Substitutions in a minibinder against dephospho-CoA kinase

Our target was dephospho-CoA kinase from Hahella chejuensis, the enzyme responsible for the last step of coenzyme A synthesis. The site was built mostly from helices, with a few loops, and it mixed hydrophobic patches with charged side chains.

Target sequence: MNQIPQHKSLVIGLTGGIASGKSAAAAKFVELDIPCIDADQVARDVVEPGEPALQHIAEHFGSALITPNGVLDRAALRKLVFNDPEQKKWLESLLHPLINQRIRDWLGACKTPYCILASPLLLETRQRELVDRILVIDVPESVQIARAMARDQNSEDLVRRIIATQSGREYKRQHADDIILNDKDLAHLYHEVAKLHEYYLELAQHDR

Starting binder, 67 residues: REYKIEVRKVDYSASQIDQAQDDIINERILSTLLNEDDDEDASPLYASVEEDHEDGSITVYYIYRYR

The binder met this site with a helix and three strands. All the structures and binding effects we will discuss were computed, and none was measured. Each design was made from the best one so far, which we will call the parent, and was compared with it. Substitutions always refer to the binder.

1. We begin on the second strand, with S48T. Ser48 lay against the target's Gln166 and hydrogen-bonded to the backbone of Ser167. The substitution was predicted to be damaging and was set aside. No reliable model of the complex emerged, but since threonine retains a hydroxyl, its extra methyl group may have fitted poorly so near the target's backbone.

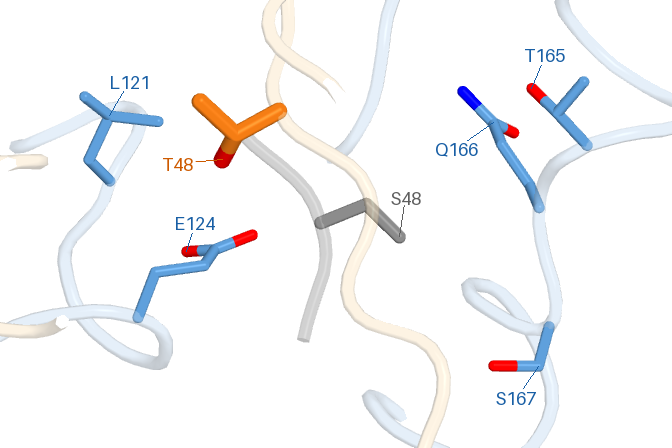
S48T beside target Gln166 and Ser167, with the old side chain in gray, the new one in orange and target residues in blue. The close-ups each come from a single predicted structure, whose polar contacts are dashed; the discussion ignores those that don't recur across predictions.

2. On the helix, R28S replaced an arginine that formed a salt bridge with target Asp40 and rested on Pro120 and Leu121. It was predicted to destabilize the complex severely, and the parent stayed. The binder could not be placed with confidence. Serine has neither arginine's charge nor its reach, so it probably gave up both the bridge and the packing.

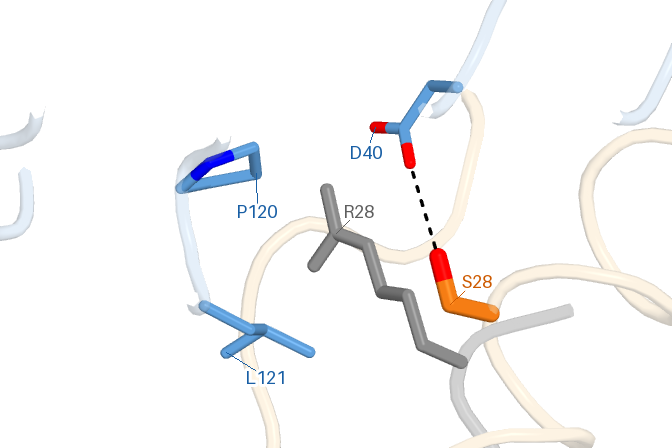
R28S with target Asp40, Pro120 and Leu121.

3. The next design combined I5F, I25N and L33E. Ile5, on the first strand, touched target Leu158 and Ile162. On the helix, Ile25 touched target His96 and Thr125, while Leu33 met target Val47 and made a backbone hydrogen bond to Arg74. The predicted effect was strongly negative, and none was kept. There was no dependable structure to inspect. Polar groups in hydrophobic positions were a plausible cause, although the bulkier phenylalanine could also have contributed.

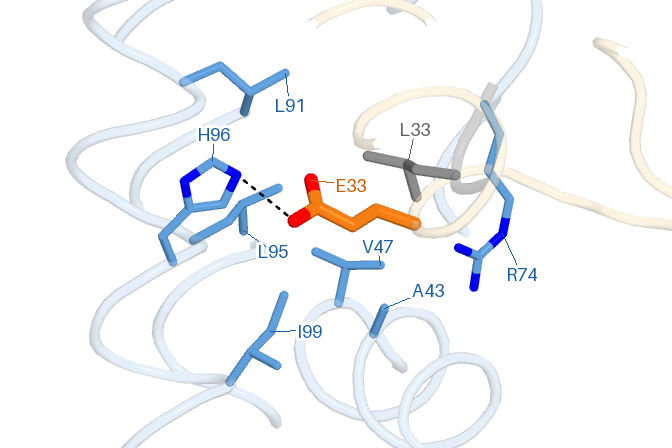
L33E among target Val47, Arg74 and Leu95.

4. Here Q21E came with S48V and V49I. Gln21, on the helix, contacted target Thr125 and hydrogen-bonded to Arg126. Ser48 had its bond to target Ser167, and Val49 leaned on target Glu124. The combination was predicted to be damaging and was dropped. The binder shifted: Glu21 paired with target Arg128, Val48 met target Leu121, and Ile49 met target Ile162 and Thr165, while binder Ile24 lost its packing. Valine branches near the backbone, as threonine does, so position 48 was a reasonable suspect.

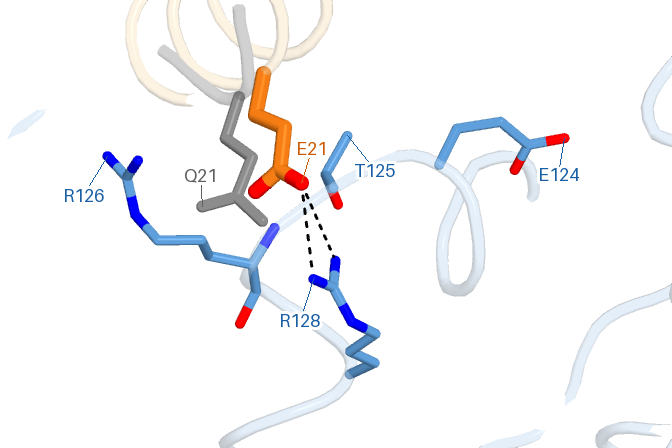
Q21E with target Thr125, Arg126 and Arg128.

5. Now consider I29S with Y46W. Ile29, on the helix, sat against target Leu95, His96 and Ile99, and Tyr46, on the second strand, against target Ile18. The pair was predicted to be advantageous, and this design became the parent. Ser29 only grazed target Ala43 and Ile99, whereas Trp46 spread over target Gly17, Ile18, Pro120 and Leu121. The larger ring may have added useful packing, or the smaller serine may have let the helix settle; this design could not separate the two.

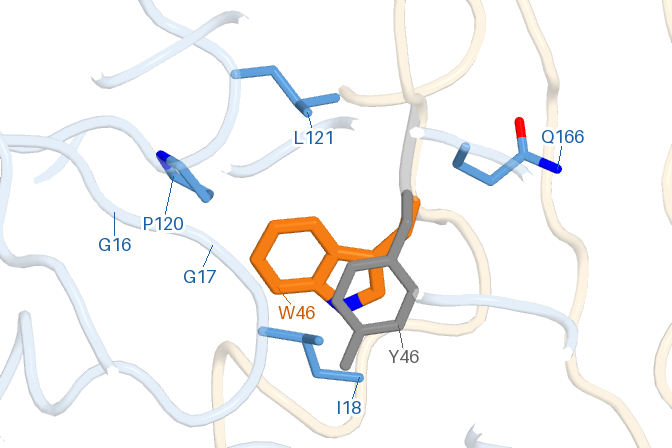
Y46W with target Gly17, Ile18, Pro120 and Leu121.

6. E50R reversed the charge of a second-strand residue that had no lasting contact with the target. It was predicted to stabilize the complex and was carried forward. Arg50 lay along target Glu124 and hydrogen-bonded to its backbone. A long, positive hydrogen-bond donor probably suited that acidic neighbor better than another carboxylate did.

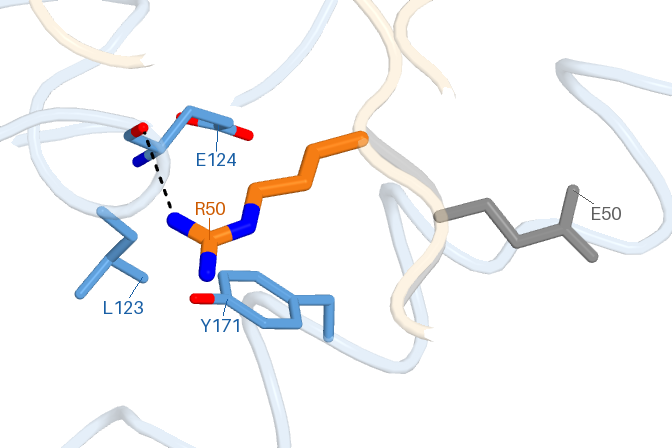
E50R near target Glu124 and Tyr171, with the old binder laid onto the new pose.

7. This design brought together E2N, T32I and L33I. Glu2, in a loop, touched target Arg151. Thr32 rested on target Asp40 and Arg44, and Leu33 now rested on target Val47 and Leu95. The predicted effect was positive, and all three entered the parent. Asn2 only brushed target Arg151, Ile32 kept threonine's packing partners, and Ile33 added target Ala43 while retaining the backbone bond to Arg74. A closer hydrophobic fit at this end of the helix was one possible reason, though no substitution was tested alone.

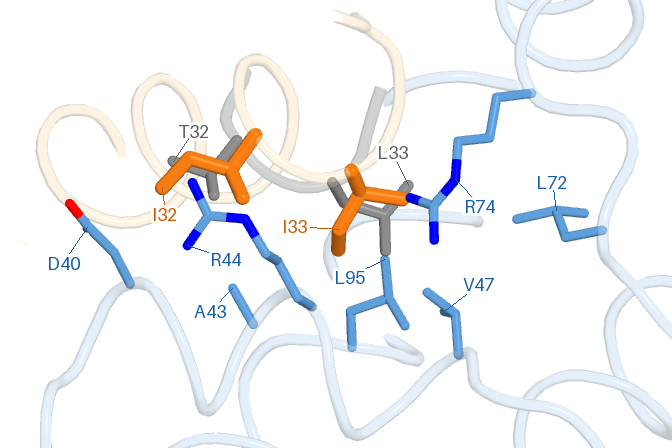
L33I and T32I with target Asp40, Ala43, Arg44, Val47 and Leu95.

8. V49I, on its own, enlarged a valine that had only faint contact with target Ile162. It was predicted to be tolerated, with no clear change, so the parent stayed. Ile49 reached target Gln166 and Ser167, but contacts elsewhere both came and went, perhaps cancelling out.

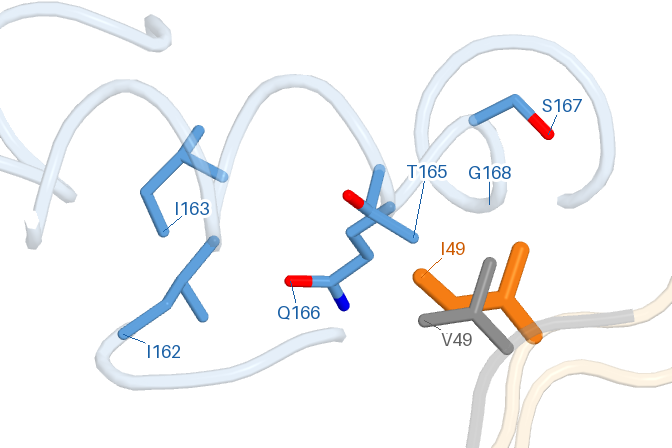
V49I with target Ile162, Gln166 and Ser167.

9. W46D put a small acid in place of the ring, which by now lay against target Ile18 and Ala148. The substitution was predicted to be slightly advantageous and was kept. Asp46 found no regular partner, and binder Val7 and Ala47 also lost contacts, so the contacts did not explain the gain. The result did suggest that tryptophan was dispensable in this parent.

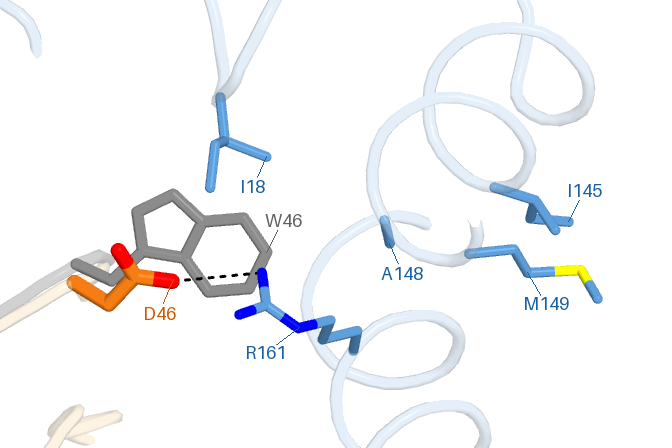
W46D with target Ile18 and Ala148.

10. Back on the helix, Q21E was paired with S29I. Gln21 contacted target Thr125 and Arg126, while Ser29 scarcely reached target Ala43 and Ile99. The predicted effect was neutral, and neither was retained. Glu21 formed salt bridges with target Arg126 and Arg128, and Ile29 regained target Leu95, His96 and Ile99. However, binder Ile25 lost target Thr125 and binder Ile33 lost target Ala43, which may have offset those additions.

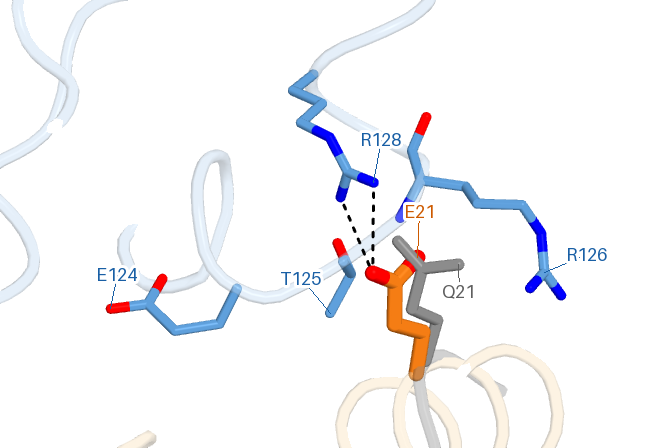
Q21E beside target Thr125, Arg126 and Arg128.

11. I33W changed the isoleucine that sat among target Ala43, Val47 and Leu95. It was predicted to destabilize the complex, so isoleucine remained. Trp33 covered more of the target, including Leu91, Glu92, His96 and Ile99. Yet binder Leu30 lost target Leu91, and binder Asp39 lost its salt bridge to target Arg78. The large ring probably made room for itself at its neighbors' expense.

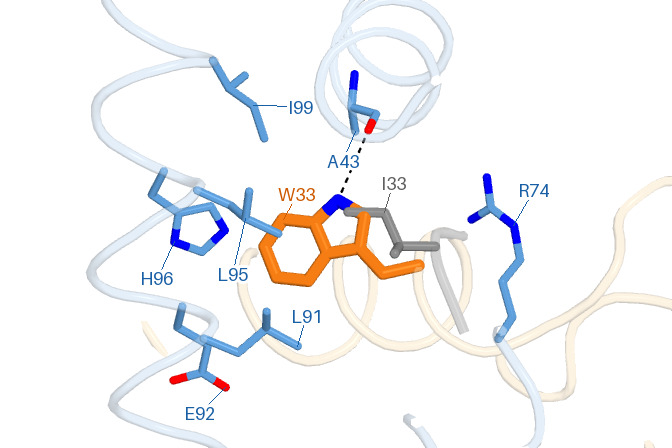
I33W with target Ala43, Leu91, Leu95, His96 and Ile99.

12. Q21D shortened and charged the glutamine that lay on target Thr125 and Arg126 and hydrogen-bonded to the latter's backbone. The predicted effect was negative, and the parent was unchanged. Asp21 formed a salt bridge with target Arg126, but the backbone bond disappeared, as did the bridge from binder Asp18 to the same arginine. Aspartate may have been too short for that bond and merely displaced another acid.

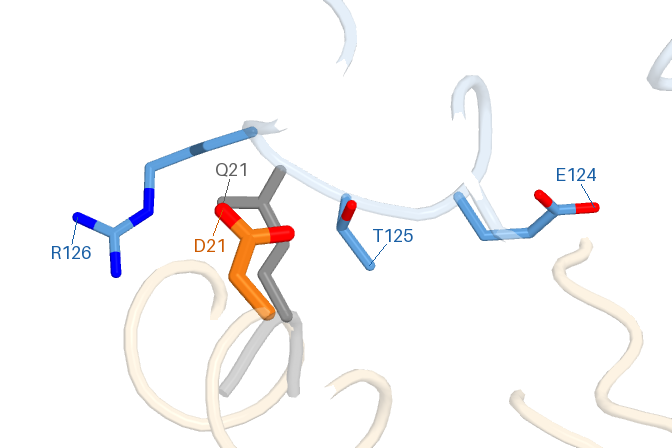
Q21D with target Glu124, Thr125 and Arg126.

13. Q21N and I33D then changed both positions at once, the glutamine beside target Thr125 and Arg126 and the isoleucine against target Ala43, Val47 and Leu95. This design was predicted to be severely damaging and was discarded. It gave no trustworthy bound arrangement. As with L33E, a charge in a hydrophobic patch was a likely cause, but neither acid was tested alone, and the shorter asparagine may have added to the cost.

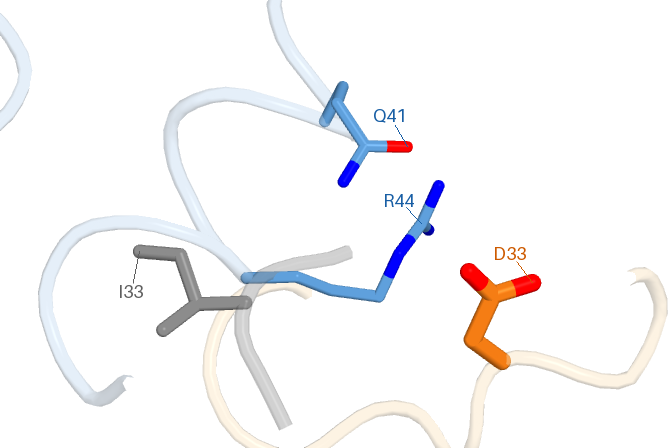
I33D with target Gln41 and Arg44, the old binder laid onto the new pose.

14. Q21E appeared next with S43R and V49I. Gln21 still contacted target Thr125 and Arg126, Ser43 sat in a loop without a consistent partner, and Val49 skimmed target Ser167 and Gly168. The set was predicted to stabilize the complex slightly and was carried forward. Glu21 kept the bond to the backbone of target Arg126 and added a salt bridge to Arg128. Arg43 only brushed target Phe82, as Ile49 did target Ala164 and Gly168. Glutamate may have helped by adding charge at glutamine's length, although earlier combinations containing it had brought no predicted gain.

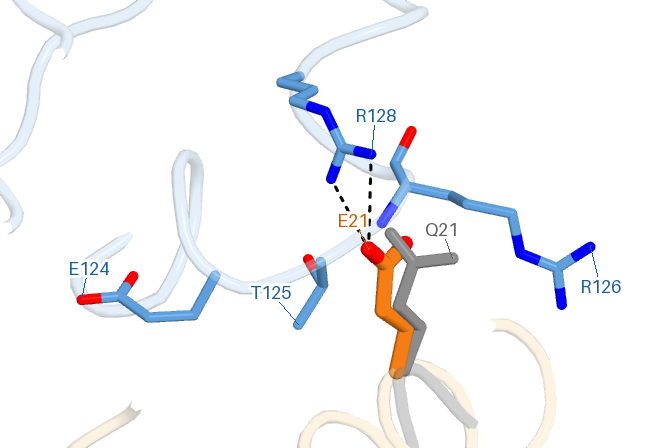
Q21E among target Glu124, Thr125, Arg126 and Arg128.

15. D46Y restored the starting tyrosine where aspartate was making only glancing contact with target Ile18. The predicted effect was slightly positive, and the substitution was kept. Tyr46 packed against target Ile18, Asp152 and Ile162 and hydrogen-bonded to Asp152. Since aspartate had edged out tryptophan, size alone was an unlikely explanation; a ring tipped with a hydroxyl probably matched this partly hydrophobic, partly acidic surface.

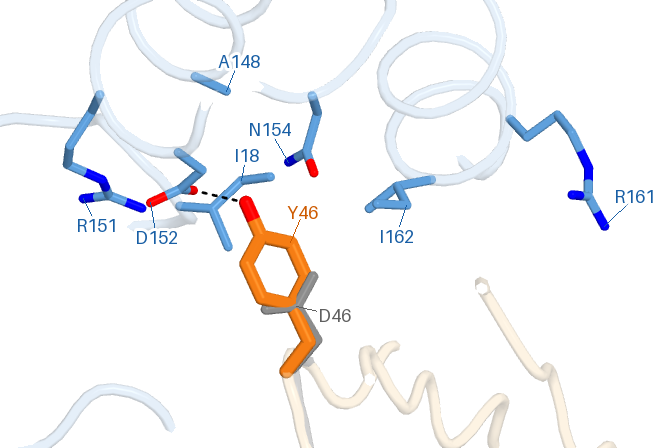
D46Y with target Ile18, Asp152 and Ile162.

That last design was the best overall. It carried E2N, Q21E, I29S, T32I, L33I, S43R, V49I and E50R, which together were predicted to be strongly advantageous over the start, and its interface was modelled with confidence.

Final sequence: RNYKIEVRKVDYSASQIDQAEDDIINERSLSIILNEDDDEDARPLYASIREDHEDGSITVYYIYRYR

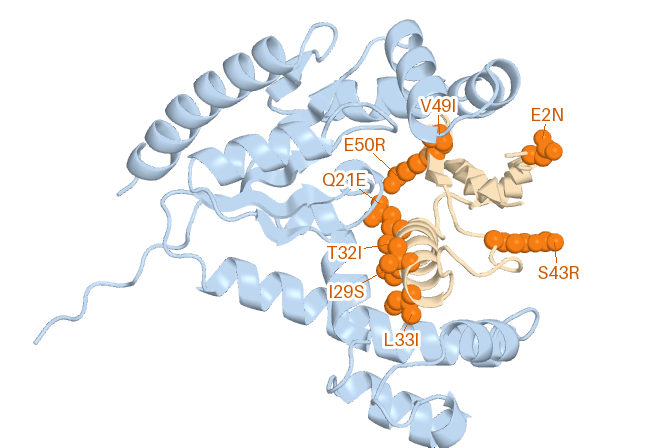
The whole final complex, with the target in pale blue, the binder in pale orange and side chains that differ from the start as orange spheres.

So what did this target want from a binder? The predictions favored a helix with a hydrophobic face, here Ile24, Ile25, Leu30, Ile32, Ile33 and Leu34, supported by matching charges. The clearest case was the long, positive Arg28 opposite target Asp40. Binder Asp22, Glu27 and Asp39 also paired with target Arg126, Lys88 and Arg78, respectively, though they were never varied. Position 33 fared best with a medium-sized aliphatic side chain, and position 21 with glutamate or glutamine, long enough to reach the backbone of target Arg126. On the second strand, the predictions favored arginine at 50, serine at 48 and, mildly, tyrosine at 46, while 49 accepted valine or isoleucine.

They argued against serine at 28, aspartate at 21, branching at 48, and tryptophan or, probably, an acid at 33. Added contacts were not enough in themselves, particularly when neighboring residues lost theirs.